# Fitting a minibinder to a bacterial regulator

How do you hold on to a surface where greasy side chains, exposed backbone and positive charges all lie close together? That is the problem posed by this site on a putative transcriptional regulator from Actinomycetes. The structures and outcomes we will discuss all come from computation, with no experiment behind them.

Here is the target: MPHRFPGSPEQPLYEIKANLFKALAHPARIRVLEILSANARATAVGEILADTELEPTLLSQHLAVLKRHRVVTAQRVGNAVYYELAHPMISELLVIARTFLADVLGAQRDQWEALERLPPLGRGE

And here is our starting binder, 82 residues long: SAFLEQFPELESDEDYEDVLEILGSMIYDLSEKISSMKRSGNASKAEIERLIEELERVKKRYPEFKALYEELKKEEERRRRQ

The two are predicted to dock like this:
Amino acid sequence: MPHRFPGSPEQPLYEIKANLFKALAHPARIRVLEILSANARATAVGEILADTELEPTLLSQHLAVLKRHRVVTAQRVGNAVYYELAHPMISELLVIARTFLADVLGAQRDQWEALERLPPLGRGE
Amino acid sequence: SAFLEQFPELESDEDYEDVLEILGSMIYDLSEKISSMKRSGNASKAEIERLIEELERVKKRYPEFKALYEELKKEEERRRRQ
Repeated sequence: MPHRFPGSPEQPLYEIKANLFKALAHPARIRVLEILSANARATAVGEILADTELEPTLLSQHLAVLKRHRVVTAQRVGNAVYYELAHPMISELLVIARTFLADVLGAQRDQWEALERLPPLGRGE
Repeated sequence: SAFLEQFPELESDEDYEDVLEILGSMIYDLSEKISSMKRSGNASKAEIERLIEELERVKKRYPEFKALYEELKKEEERRRRQ
């Protein structure tokens, strides 16, 4: 297995992975990626704006960041710009994250419900 | 300025140029959507008015961001000459 991406700067894979996760580490960017994943097609920027309800310049910033990190691609058709996931595996990554969180939150919910069945610890009811 | 502090994650000329291109596309997309909704006659007046408000917001942001980018480029050139 290659430790370095061919044709790129001499950067170790763990740094490239870290940059990928840095690109995903914003709630607005997750929302954009979820919209693109659900559409499963190149989506016009005006449609993304309507669906996210973000401030236009804020959305524009997040799309630029996602493109810089190669999480999405852009194509221009006349006066319109379309965005889509750079690879369908981005959608699978989002699903894995959701599945993991569902398991963790489910376990925490069960623990929390068990604690609520115990007597209060001096908080007064 | 406070406006500049809204864009801490833009790192390169390409990022700023992408933002301008995206804002321009929003203007085009919204204009075409509004025209289509008016021609079809199926869209509610409230939906059309909401899109018009969004379009006007983007039309205000585009020249503001463009002016900001041009100022940043001028300051960078001035610094290189010194």

The binder's second helix lies across the site, flanked by a loop and the third helix. Edits always refer to the binder, and each trial is judged against the working design, our best so far.

## The loop and the central helix

We begin with E11→K, whose predicted effect on binding is favorable. The loop's glutamate forms a salt bridge with target R68; lysine stays against that arginine but gives up the bridge. These contacts don't explain the gain. K11 enters the working design.

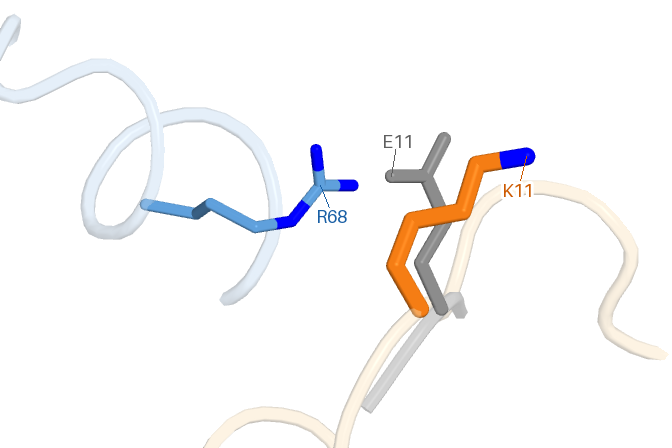
E11→K beside target R68, with the old side chain gray, the new one orange and target residues blue. Throughout, dashed lines are the polar contacts of just the one model drawn; some don't hold up in repeat predictions, and the text doesn't count them.

Next comes Q6→K/F7→L/L10→M/D15→E, which the model marks as strongly affinity-reducing. L7 reaches target L58 and H62 and leaves T57, while E15 keeps the bridge to target R68. Binder E14 loses its bridge to target K67, but no single culprit stands out.

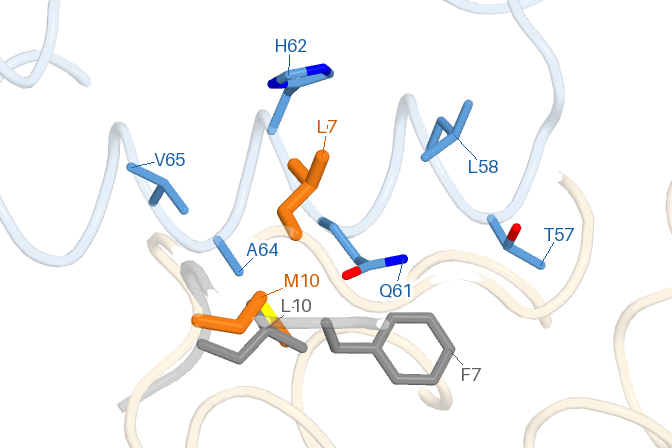
F7→L and L10→M near target T57, L58, Q61 and H62.

Incorporating D18→T/I22→N/M26→Y/R61→D is expected to reduce affinity sharply. I22 sits among target V45, S60, L63 and Y83; asparagine makes hydrogen bonds there but loses V45. T18 gives up a bridge to target K67, and D61 puts like charge near target E55. A polar group in a greasy pocket is a plausible cost, though not an isolated one.

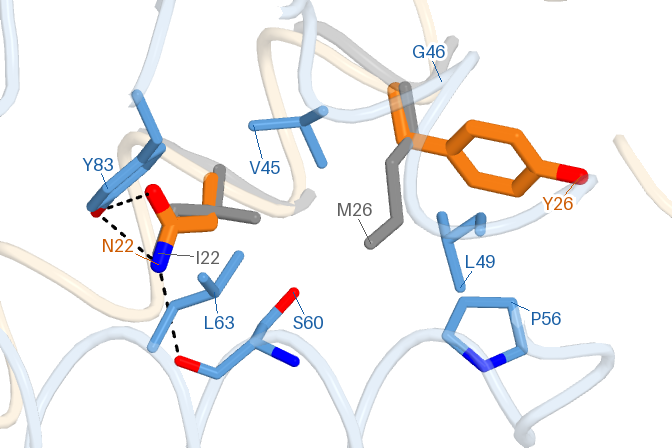
I22→N and M26→Y among target V45, L49, P56, L63 and Y83.

E9→D/D18→T/D29→E/L68→V renders the binder stickier toward the target, by prediction. The longer E29 keeps its hydrogen bond to target G46's backbone and also reaches A80. T18 trades the target's K67 for A64, D9 gives up a bridge to target R29 and touches Q61, and V68 has no steady contact. Closer fit may outweigh the lost bridges. We carry the whole set forward.

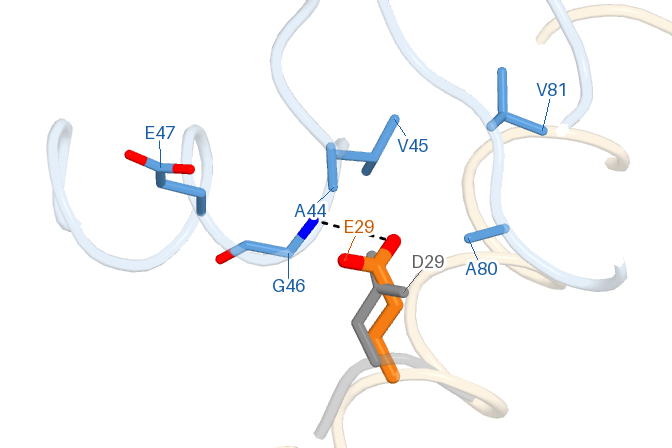
D29→E beside target V45, G46 and A80.

With D15→T/E21→L/L23→T/E29→D, predicted binding suffers badly. The model cannot place this binder reliably, so we have no new contacts to read. Removing D15's bridge to target R68, or L23's contact with target T57, could contribute.

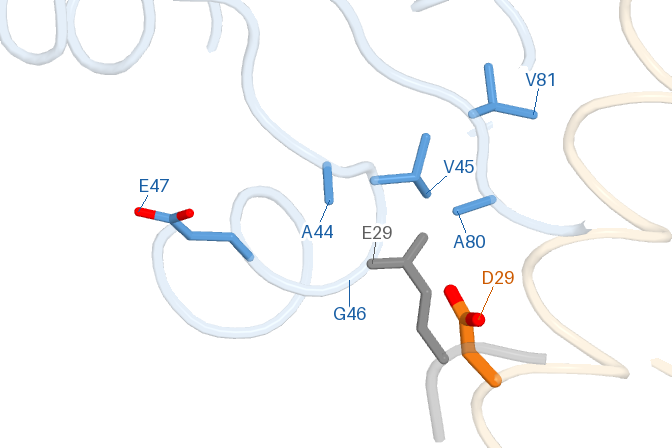
E29→D with target V45, G46 and A80.

## The target's strands and hydrophobic patch

Relative to the working design, S25→V seems, in the model, to disfavor complex formation strongly. Serine's hydroxyl hydrogen-bonds to the backbone of target V81. Valine still touches A80 and V81 but cannot make that bond, and binder E29 loses its hold on target G46 too. This lone edit suggests that a small, polar side chain belongs here.

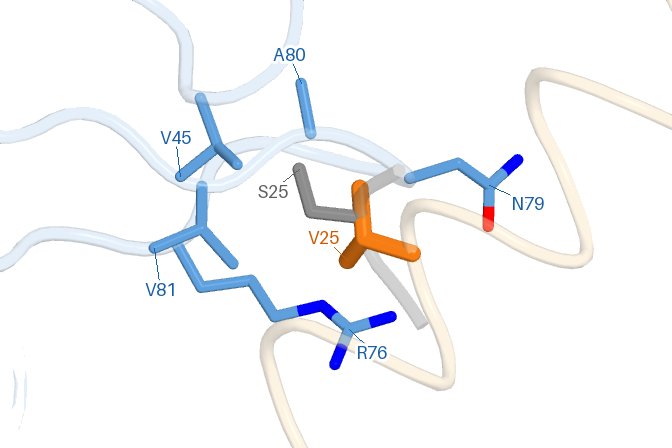
S25→V against target N79, A80 and V81.

The computed effect of I22→V is neutral. Valine touches the same target residues, V45, S60, L63 and Y83, so the pocket apparently tolerates one carbon fewer. We keep isoleucine.

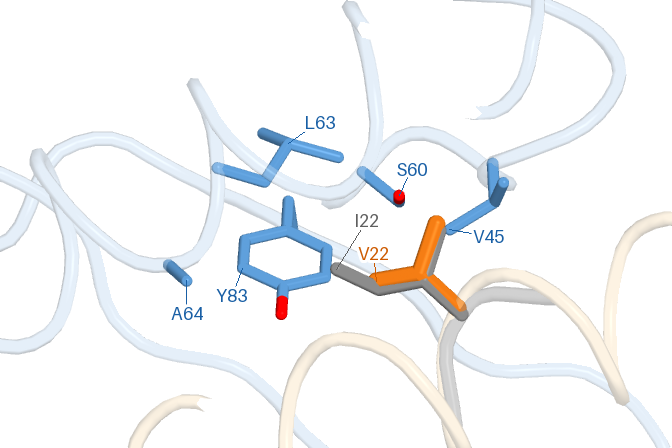
I22→V among target V45, S60, L63 and Y83.

For L10→F/L23→K/S25→R/F65→M, the prediction is a steep loss of affinity, with no trustworthy bound arrangement. Arginine may be too large for serine's place against target A80 and V81, but the edits also alter residues touching target Q61 and T57.

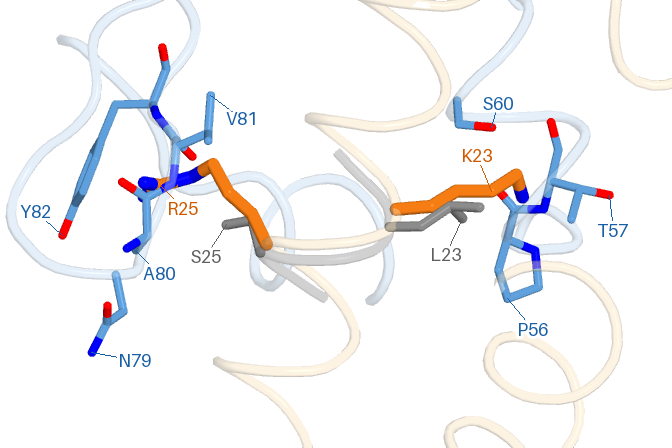
S25→R and L23→K, laid onto the earlier design's pose, near target T57, S60, A80 and V81.

Incorporating M26→Y is expected to leave affinity about the same. Methionine lies against target V45, L49, P56 and L59; tyrosine keeps L49 and P56 and exchanges the others for G46. The ring seems an adequate cover for this patch, but methionine stays.

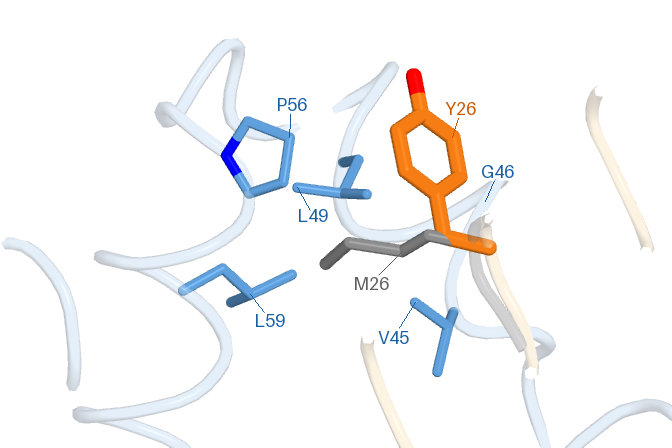
M26→Y over target V45, G46, L49, P56 and L59.

P8→V/E21→M/Y28→F/L30→A makes the modelled binder far less sticky. V8 gains target Q61 and H62, and M21 settles against target R76 and V81. Yet binder F28 and S25 both lose target A80, and M26 loses target L59. Perhaps gains at the edge cannot repay a loosened center.

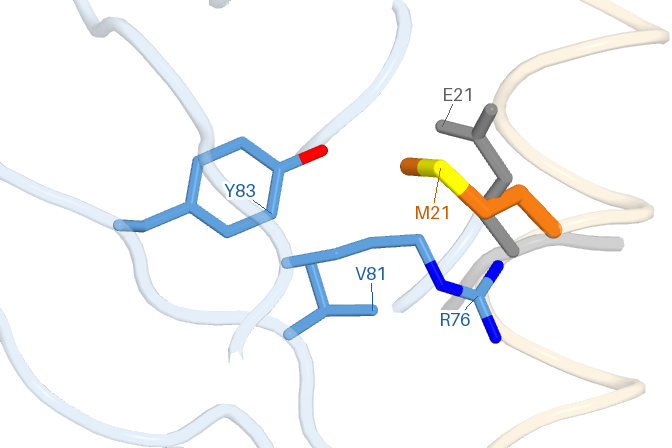
E21→M beside target R76, V81 and Y83.

## The flanks and the central pocket

As for R61→D, predicted binding is essentially unaffected. Arginine, on the third helix, rests against target T57, which aspartate only grazes. That contact looks dispensable, though we retain arginine.

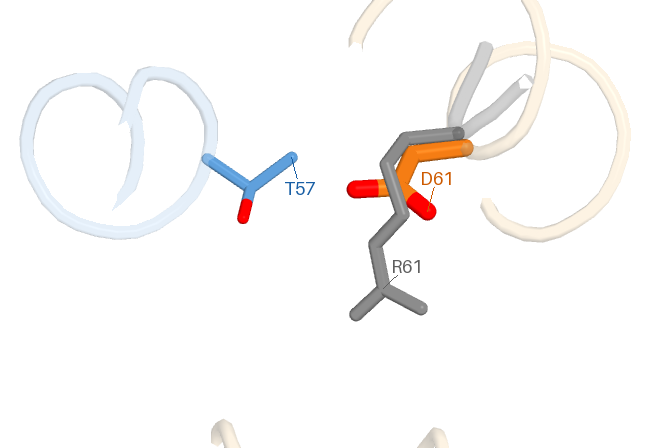
R61→D near target T57.

F7→Y/E14→D/M26→Y/L51→V appears to leave computed complex formation much as it is. Y7 touches target Q61 as phenylalanine does, Y26 again covers target L49 and P56, and positions 14 and 51 have no steady contact. The working design stands.

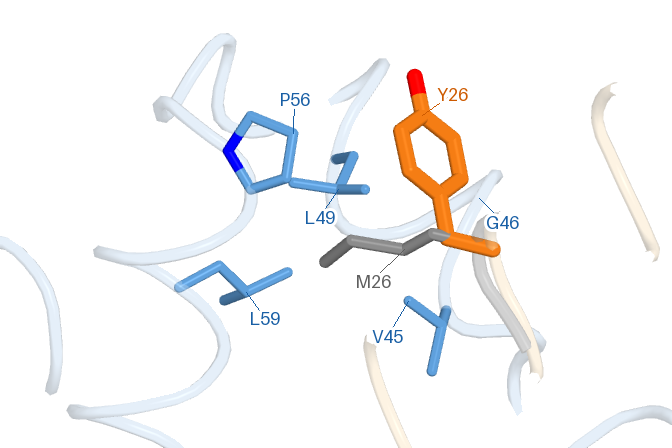
M26→Y with target G46, L49 and P56.

The predicted effect of E5→K is neutral. Neither side chain on this first helix engages the target steadily, which probably explains the indifference to charge. E5 stays.

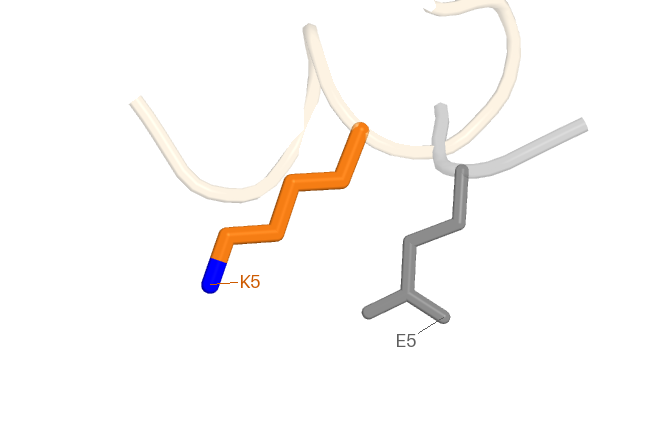
E5→K, with no target residue close enough to draw.

The model classes K11→R as affinity-neutral. Arginine lies against target R68 as lysine does, and brings like charge close to it at no evident net cost. We stay with lysine.

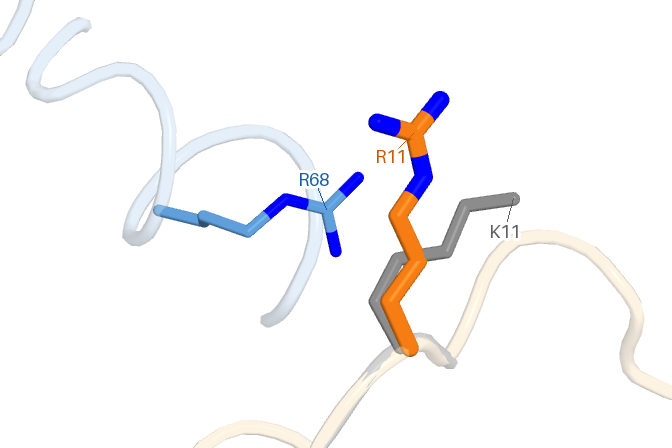
K11→R next to target R68.

Introducing L10→Q/V19→L/I22→H/Y28→F is expected to cut affinity severely. H22 hydrogen-bonds to target S60 and Y83, but Q10 and L19 only brush the target, and binder D9 loses its backbone hydrogen bond to target R68. As with asparagine, a polar residue at 22 accompanies a large loss, hinting that the pocket prefers hydrocarbon, although neither is tested alone.

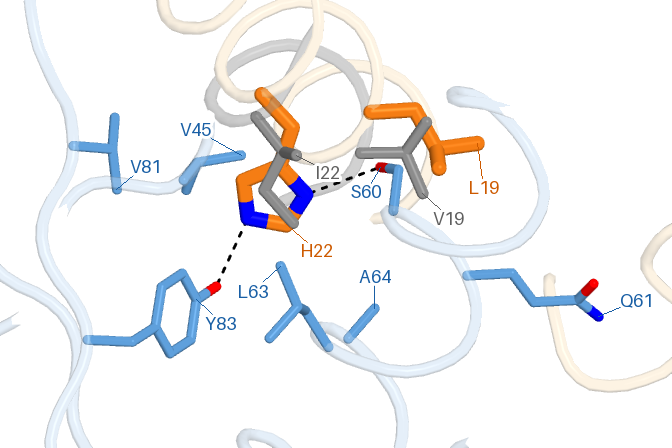
I22→H and V19→L near target V45, S60, L63 and Y83.

Finally, with D9→E/T18→D/E29→D/R61→Q, predicted binding suffers. D18 restores the bridge to target K67 but loses A64, D29 no longer reaches target A80, and E9 moves from target Q61 to V65. Q61 of the binder still touches target T57. Since position 61 tolerates aspartate, the three reversions are the likelier cause.

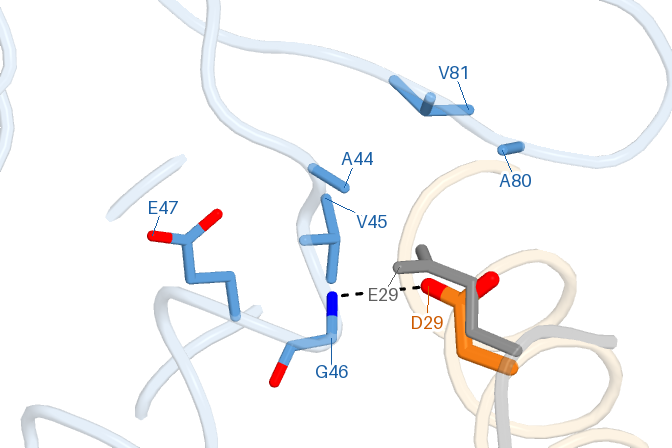
E29→D near target G46 and A80.

## The whole interface

Our best design carries E9→D/E11→K/D18→T/D29→E/L68→V. It is predicted to bind better than the start, with a confidently modelled interface.

Its sequence is: SAFLEQFPDLKSDEDYETVLEILGSMIYELSEKISSMKRSGNASKAEIERLIEELERVKKRYPEFKAVYEELKKEEERRRRQ

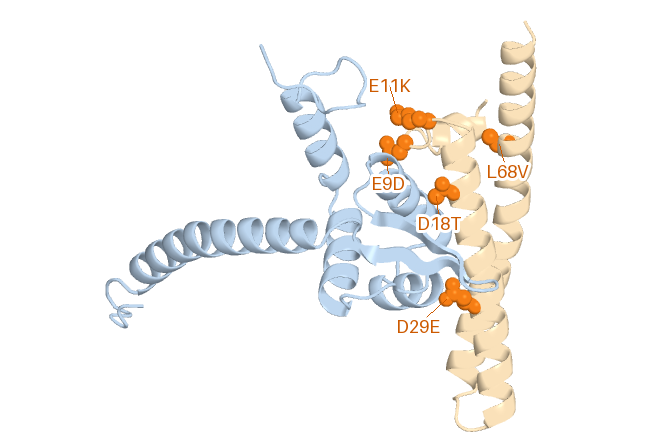
The whole final complex, target pale blue and binder pale orange, with side chains that differ from the start as orange spheres.

So what does this target want? The predictions favor a central helix with a branched hydrocarbon at 22, isoleucine or valine, against target V45, L63 and Y83. They favor methionine or tyrosine at 26, over target L49 and P56, and serine at 25, bonding to target V81's backbone.

Around that core, they favor D9, T18 and E29, supported only as a group, and lysine or arginine at 11. D15's bridge to target R68 and Y28's contact with target N79 and A80 persist, though neither is tested alone. Positions 5 and 61 tolerate charge reversal.

The predictions argue against valine at 25 and, less firmly, against bulk there or polar residues at 22. And they caution against adding salt bridges for their own sake, since both predicted improvements give some up.